Our target was the VHS1019 protein: MQTLNEAVSEAVQELSVTKTRLELIHQLGKTCPTLSTPTATRVMAQGEADLFEALNALRANQYDAAAVKLNDVITKVNYLSDTLANSLNPVLQPGEEFASSLKNMIYSVRRDLARSHTNAREYGARLQ

We started from this nanobody: EVQLVESGGGVVQPGGSLRLSCAASGSIAGIEEVAWYRQAPGKQRELVALIFNGVPFGSADSVKGRFTISRVNAKDTVYLQMNSLRPEDTALYYCYMRKYTRGGSTGYWGQGTLVTVSS

Folding the sequences together gives this model.
Amino acid sequence: MQTLNEAVSEAVQELSVTKTRLELIHQLGKTCPTLSTPTATRVMAQGEADLFEALNALRANQYDAAAVKLNDVITKVNYLSDTLANSLNPVLQPGEEFASSLKNMIYSVRRDLARSHTNAREYGARLQ
Amino acid sequence: EVQLVESGGGVVQPGGSLRLSCAASGSIAGIEEVAWYRQAPGKQRELVALIFNGVPFGSADSVKGRFTISRVNAKDTVYLQMNSLRPEDTALYYCYMRKYTRGGSTGYWGQGTLVTVSS
């Protein structure tokens, strides 16, 4: 069984990588009409800020706070993924390859965030 | 378990070129993301270039047009071609790969290869 300190150290590293991938999605989204709207741009910035706060909370062993912020990030990422997916044709058309690949990257980030949220709850439970 | 070994770092003059290599070994099935990150002294680690599902995605603005990530399909070897190098590119360069499993995903880091750009 991995110690809590070891598990948290790995989780911090993984969440830091997730943060970098969200920042990349933000940059790549600037070339995507559905993700460069004022609303989508604001949602991305809010998600990045929430993720930064989640990471800091995790580093500070504030696991309940981290889980709350991770839920906030997940909400923003869900908005982004739904927005992009809804803009794509059910059958991929020529010229949609980049947006489809970006959607898959967003799905990967969403999956990783869900795992991070579950882990943060688990770490908090170990302290109680 | 995946082990990553970077190579190709060294000292080069401004304007020069280097090609970094990353060799993956171990349980490499399911690796879908490959990337290069770099960390300069006193700075945070930053993404340089990434391939996701075989499709290259953008480079950081600071390296756009100068660095190219590629992957050899027959070997799990990833390259970073670095052209028009500048002193600001001096950093420890890390290979990164992410593998997907049914229960989640796992990221793996190499130990890094040092690139120094100086006259």
């Amino acid at each position: 069984m991995q110690t809590l300190n070891e598990a948290v150290s790995e989780a911090v590293q993984e969440l830091s990588v997730t943060k970098t991938r969200l920042e990349l999605i933000h940059q790549l989204g600037k070339t995507c009409p559905t993700l460069s709207t004022p609303t989508a741009t604001r949602v991305m910035a809010q998600g990045e800020a929430d993720l930064f706060e989640a990471l800091n909370a995790l580093r500070a062993n504030q696991y309940d706070a981290a889980a709350v912020k991770l839920n906030d990030v997940i909400t923003k990422v869900n908005y982004l993924s739904d927005t992009l997916a809804n803009s794509l044709n059910p059958v991929l058309q020529p010229g949609e390859e980049f947006a489809s690949s970006l959607k898959n990257m967003i799905y990967s980030v969403r999956r990783d965030l869900a795992r991070s949220h579950t882990n943060a709850r688990e770490y908090g439970a170990r302290l109680q | 378990e995946v082990q990553l070994v970077e190579s190709g770092g060294g000292v080069v003059q401004p304007g020069g070129s280097l090609r970094l290599s990353c060799a993956a070994s171990g349980s490499i099935a399911g690796i879908e993301e490959v990337a290069w990150y770099r960390q300069a002294p006193g700075k945070q680690r930053e993404l340089v270039a990434l391939i996701f599902n075989g499709v290259p995605f953008g480079s950081a603005d600071s390296v756009k047009g100068r660095f190219t990530i590629s992957r050899v399909n027959a070997k799990d070897t990833v390259y970073l071609q670095m052209n028009s190098l500048r002193p600001e590119d001096t950093a420890l360069y890390y290979c990164y790969m992410r593998k997907y499993t049914r229960g989640g995903s796992t990221g793996y880091w190499g130990q890094g290869t040092l690139v120094t750009v100086s006259s």

Every structure you will hear about, and every gain, loss or tie, was computed rather than measured.

## Trial 1: Gly103Pro

Gly103Pro changed a binder CDR3 glycine (numbered sequentially along the chain) that had no lasting target contact. Predicted binding went up, and this became the working design. The proline only grazed target Arg111 and Arg115, while binder Glu32 gained a salt bridge to Arg111. Proline may have helped by stiffening the loop.

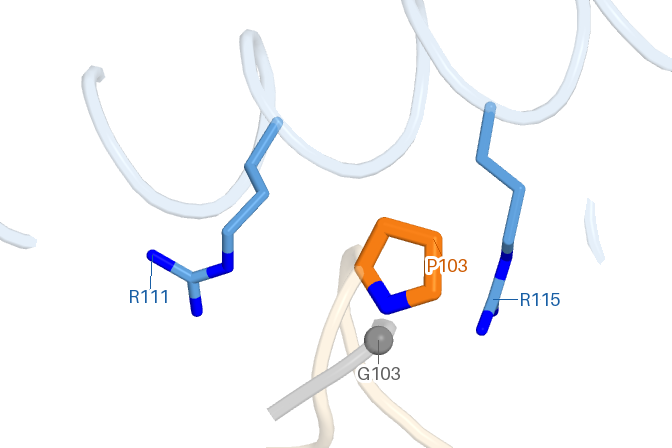
Gly103Pro is shown with target Arg111 and Arg115, the old residue gray, the new orange and the target's blue. These views use one predicted model apiece and draw its polar contacts as dashes; only those that persist from model to model count as bonds in the text.

## Trial 2: Gly107Ala

Gly107Ala added a methyl group where the binder brushed target Glu14. The predicted consequence was preserved binding, and the working design stayed. Alanine found no stable partner, and the pose shifted, trading CDR1 contacts for framework contacts, perhaps evenly.

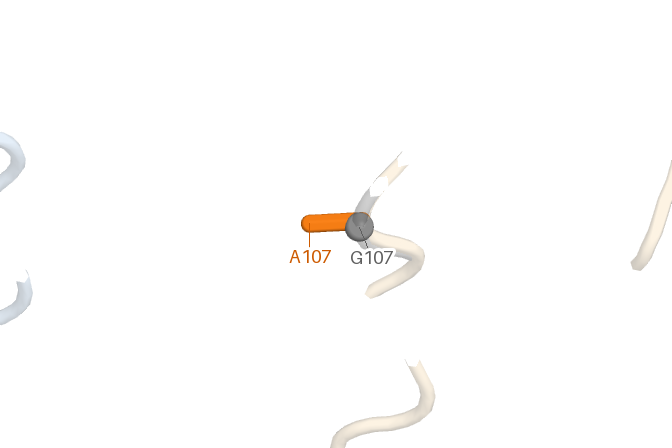
Gly107Ala is shown with the old binder laid onto the new pose.

## Trial 3: Gly107Asn

With Gly107Asn, at that same glycine beside target Glu14, the modelled complex seemed more loosely bound, so glycine remained. The binder could not be placed reliably, leaving the cause unclear.

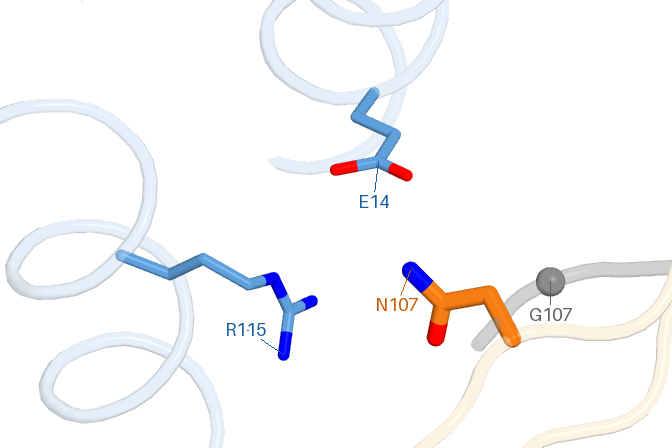
Gly107Asn is shown with target Glu14 and Arg115.

## Trial 4: Pro103Ala

Pro103Ala removed the binder proline that grazed target Arg111 and Arg115. Predicted binding went down, and proline stayed. Alanine brushed only Arg115, and binder Ser105 lost its backbone hydrogen bond to target Asp112. Proline had now beaten both glycine and alanine, which suggested that its backbone constraint mattered.

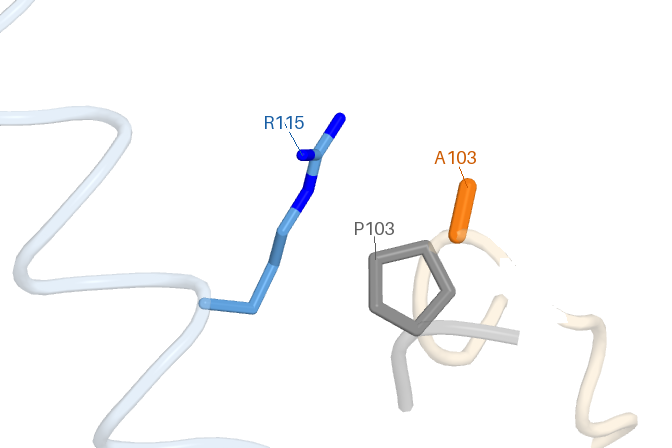
Pro103Ala is shown with target Arg115.

## Trial 5: Phe52Val/Phe57Trp/Gly104Gln

Before Phe52Val/Phe57Trp/Gly104Gln, binder Phe52 lay against target Asn104, Met105 and Ser108, and binder Phe57 against target Leu28, Phe98, Ser101 and Met105. The glycine skimmed target Arg111, Asp112 and Arg115. The computed consequence was greatly weakened binding, and the set was dropped. No dependable pose emerged, so disrupted aromatic packing was only a guess.

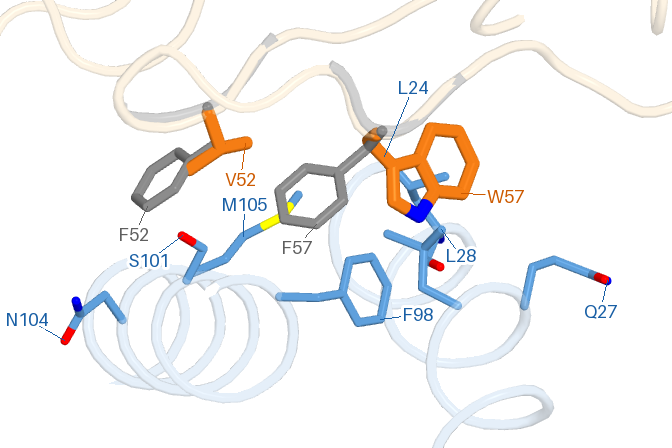
Phe52Val/Phe57Trp is laid onto the earlier pose, with target Leu28, Phe98 and Met105.

## Trial 6: Gly58Trp/Arg98Tyr/Ser105Pro

Next came Gly58Trp/Arg98Tyr/Ser105Pro. The glycine had no regular partner. The arginine formed salt bridges with target Glu14 and Asp112 but sat near the target's positive Arg21 and Arg115, while the serine hydrogen-bonded to Asp112 and Arg115. With these changes, the modelled complex seemed more tightly bound, and all three were carried forward.

In a shifted pose, Trp58 in CDR2 covered target Leu28 and Phe98. Binder Tyr98 rested on target Val17 and Arg21 and hydrogen-bonded to Arg21, Arg111 and Asp112, while binder Pro105 met target Glu14 and Asp112. Added hydrophobic burial and reduced repulsion were plausible reasons, though this trial could not separate them.

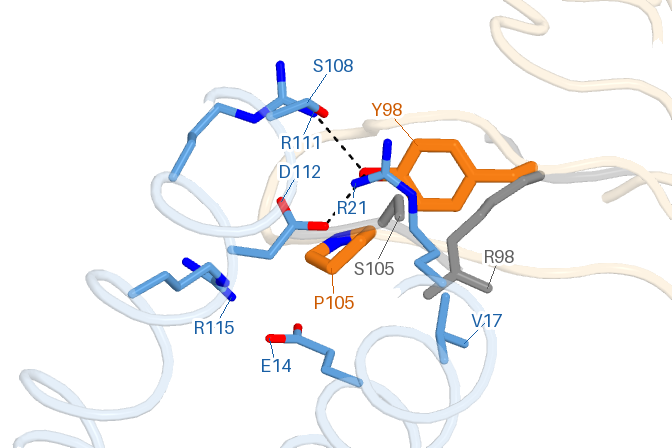
Arg98Tyr/Ser105Pro is shown with target Glu14, Val17, Arg21 and Asp112, the old binder laid onto the new pose.

## Trial 7: Phe52Tyr

Phe52Tyr added a hydroxyl to the CDR2 ring resting on target Met105. Predicted binding rose sharply, and tyrosine joined the working design. It kept Met105 and also reached target Ser101. A polar tip may have suited that serine, although the added contact hardly explained so large a gain.

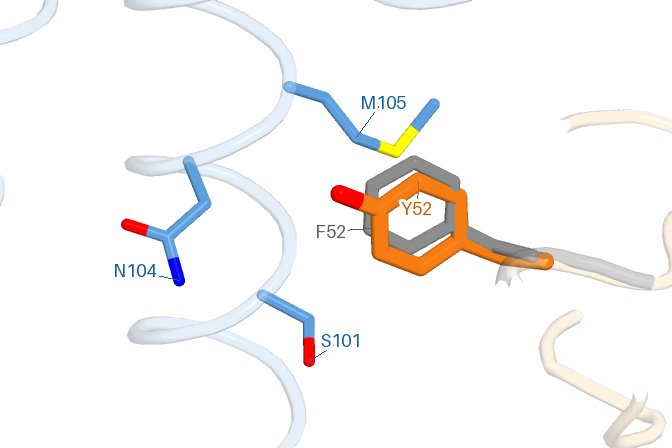
Phe52Tyr is shown with target Ser101, Asn104 and Met105.

## Trial 8: Tyr98Phe

Tyr98Phe took the hydroxyl from the binder residue that hydrogen-bonded to target Arg21, Arg111 and Asp112. The predicted result was preserved binding, and tyrosine stayed. Phenylalanine lost those bonds but still lay against target Val17 and Arg21, while binder Tyr100 picked up bonds to Arg111 and Asp112. Either the ring mattered most, or its neighbor compensated.

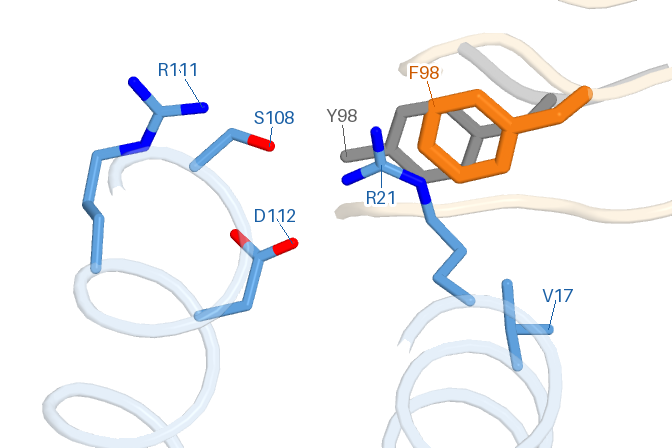
Tyr98Phe is shown with target Val17, Arg21, Arg111 and Asp112.

## Trial 9: Glu33Asp

Glu33Asp shortened a CDR1 acid paired with target Arg21. With it, the modelled complex seemed more tightly bound, and the change was kept. The salt bridge survived, binder Glu32 formed another to Arg21, and binder Pro105 reached target Val17. The shorter chain perhaps let both acids gather around the arginine.

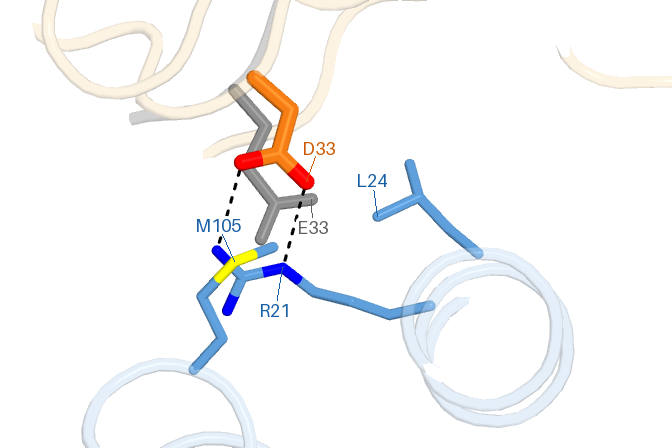
Glu33Asp is shown with target Arg21, Leu24 and Met105.

## Trial 10: Asp33Glu/Trp58Thr/Tyr98Arg

Asp33Glu/Trp58Thr/Tyr98Arg replaced two partners of target Arg21, plus the tryptophan that covered target Leu28 and Phe98 and hydrogen-bonded to Thr31. Predicted binding fell steeply, and the working design stood. The pose moved, glutamate kept the salt bridge, and threonine merely grazed target Leu24. Arginine paired with target Asp112 but sat near Arg21. Lost packing and renewed repulsion could both have contributed.

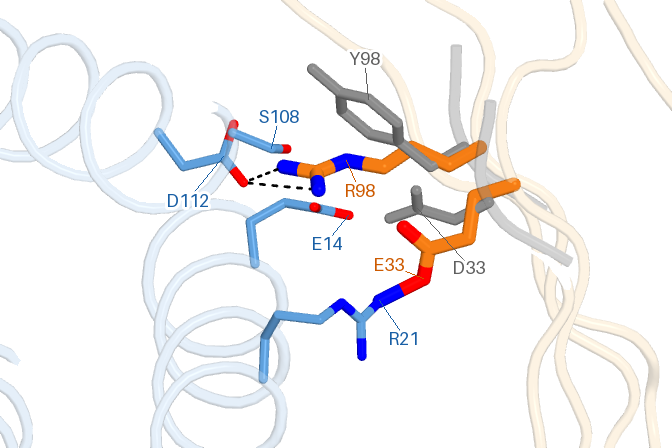
Asp33Glu/Tyr98Arg is shown with target Glu14, Arg21 and Asp112, the old binder laid onto the new pose.

## Trial 11: Tyr96Trp/Gly104Tyr/Pro105Asn

Tyr96Trp/Gly104Tyr/Pro105Asn altered CDR3, where the tyrosine touched target Thr20, the glycine skimmed Glu14 and Arg115, and the proline lay on Glu14, Val17 and Asp112. The computed consequence was much weaker binding, and nothing was kept.

Yet contacts spread: tryptophan added target Arg21 and Leu24, tyrosine reached Ala7, Glu10 and Ala11, and asparagine hydrogen-bonded to Glu14, Asp112 and Arg115. These did not explain the loss, though removing proline may have loosened the loop.

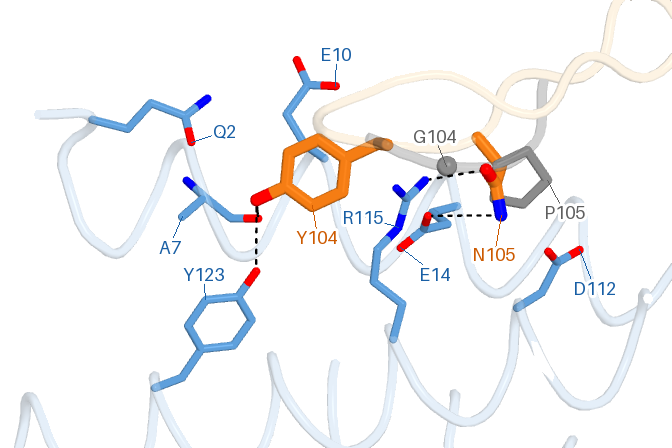
Gly104Tyr/Pro105Asn is shown with target Ala7, Glu10, Glu14, Asp112 and Arg115.

## Trial 12: Phe57Trp

Phe57Trp enlarged the CDR2 ring nestled against target Leu28, Phe98 and Ser101. With it, the modelled complex seemed far more loosely bound, so phenylalanine stayed. Tryptophan kept Phe98 and Ser101 but lost Leu28, suggesting that the larger ring fitted this patch poorly.

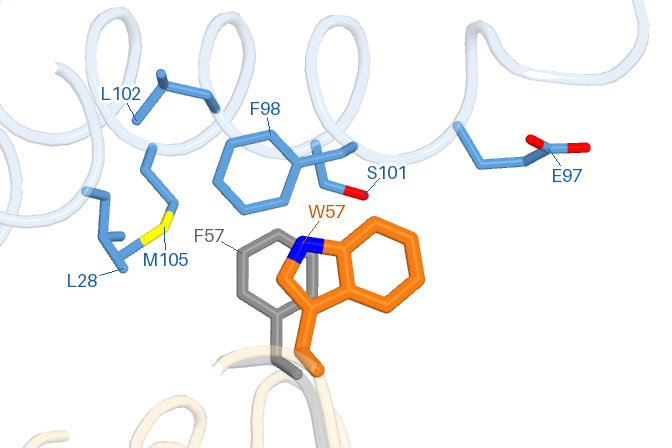
Phe57Trp is shown with target Leu28, Phe98 and Ser101.

## Trial 13: Tyr52Phe/Pro103Gln/Thr106Trp

Tyr52Phe/Pro103Gln/Thr106Trp changed binder residues that respectively touched target Ser101 and Met105, made a backbone hydrogen bond to Arg115, and brushed Val17. Predicted binding went down, and the set was discarded. All those contacts persisted, offering no explanation, though earlier trials had favored both the tyrosine and the proline.

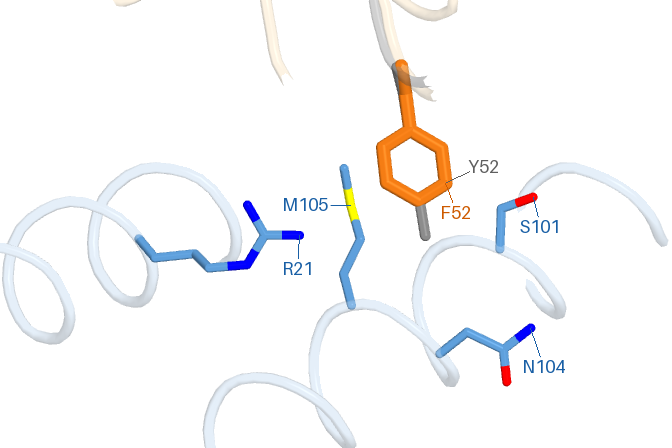
Tyr52Phe is shown with target Ser101 and Met105.

## Trial 14: Pro105Leu

Pro105Leu replaced the binder proline lying against target Glu14, Val17 and Asp112. The predicted consequence was greatly weakened binding, and proline remained. Leucine touched the same residues, so proline's advantage probably lay in its compact shape or constrained backbone.

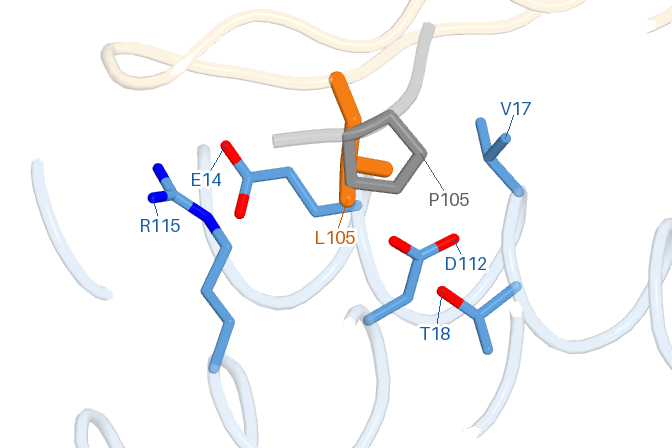
Pro105Leu is shown with target Glu14, Val17 and Asp112.

## Trial 15: Trp58Asp

Trp58Asp put an acid where the binder's tryptophan met target Leu28, Phe98 and Thr31. With it, the modelled complex seemed much more loosely bound, and tryptophan stayed. Aspartate scarcely reached Leu28, and binder Phe57 lost that leucine. A small, charged side chain presumably could not cover this hydrophobic surface.

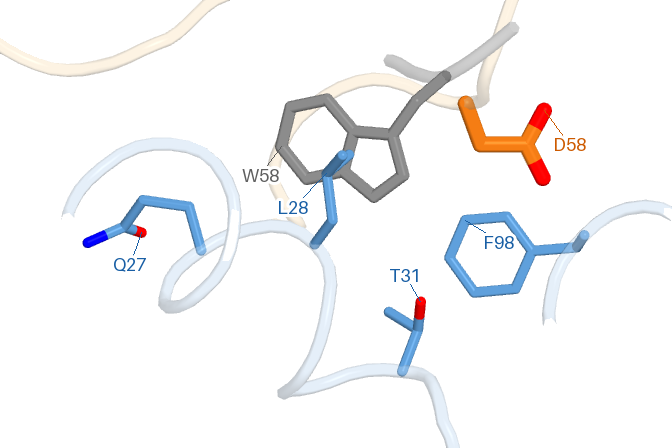
Trp58Asp is shown with target Leu28, Thr31 and Phe98.

## Trial 16: Tyr52Phe/Trp58Ile/Tyr98Arg

Tyr52Phe/Trp58Ile/Tyr98Arg changed the binder rings that sat, respectively, on target Ser101 and Met105, on Leu28 and Phe98, and on Val17 and Arg21. Predicted binding dropped far below that of the working design, which was retained.

In an altered pose, phenylalanine touched target Arg21, Ile25 and Met105, while isoleucine found no lasting contact. Arginine bridged to target Glu14 and Asp112 but again neared Arg21. As in trial 10, lost packing and repulsion were likely contributors.

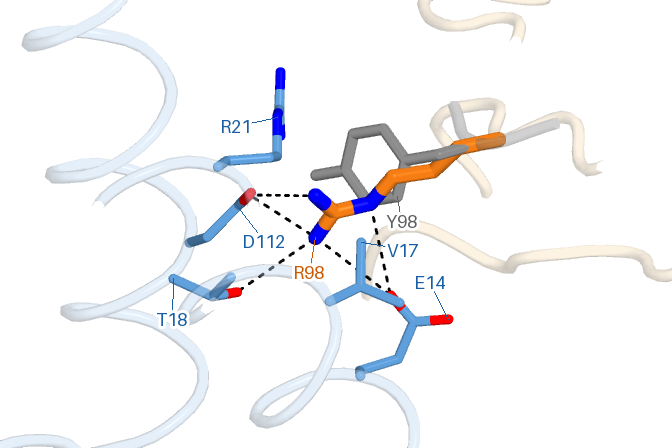
Tyr98Arg is shown with target Glu14, Arg21 and Asp112, the old binder laid onto the new pose.

## What the predictions favored

The best design came from trial 9, carried Glu33Asp/Phe52Tyr/Gly58Trp/Arg98Tyr/Gly103Pro/Ser105Pro, and was predicted to bind far better than the start, with a confidently modelled interface: EVQLVESGGGVVQPGGSLRLSCAASGSIAGIEDVAWYRQAPGKQRELVALIYNGVPFWSADSVKGRFTISRVNAKDTVYLQMNSLRPEDTALYYCYMYKYTRPGPTGYWGQGTLVTVSS

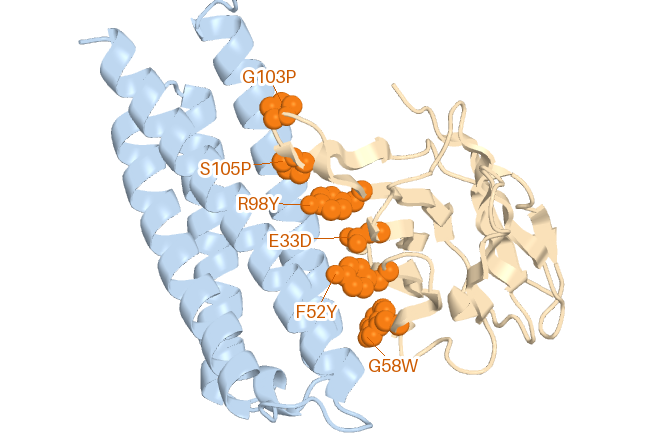
The final complex is shown with the target pale blue, the binder pale orange and the changed side chains as orange spheres.

So what did this helical target want? The predictions favored well-fitted aromatics in CDR2: Phe57 and Trp58 over target Leu28 and Phe98, and Tyr52 against target Ser101 and Met105. Around target Arg21, they favored acids at binder positions 32 and 33, with aspartate preferred at 33, and an aromatic ring at 98, its hydroxyl optional. In CDR3, they favored prolines at 103 and 105, probably for loop shape.

They argued against tryptophan at binder position 57, a small acid at 58, asparagine at 107 and giving up either proline. Arginine at 98 also looked unfavorable, though it was compared only alongside other changes. And extra contacts alone were no promise of better predicted binding.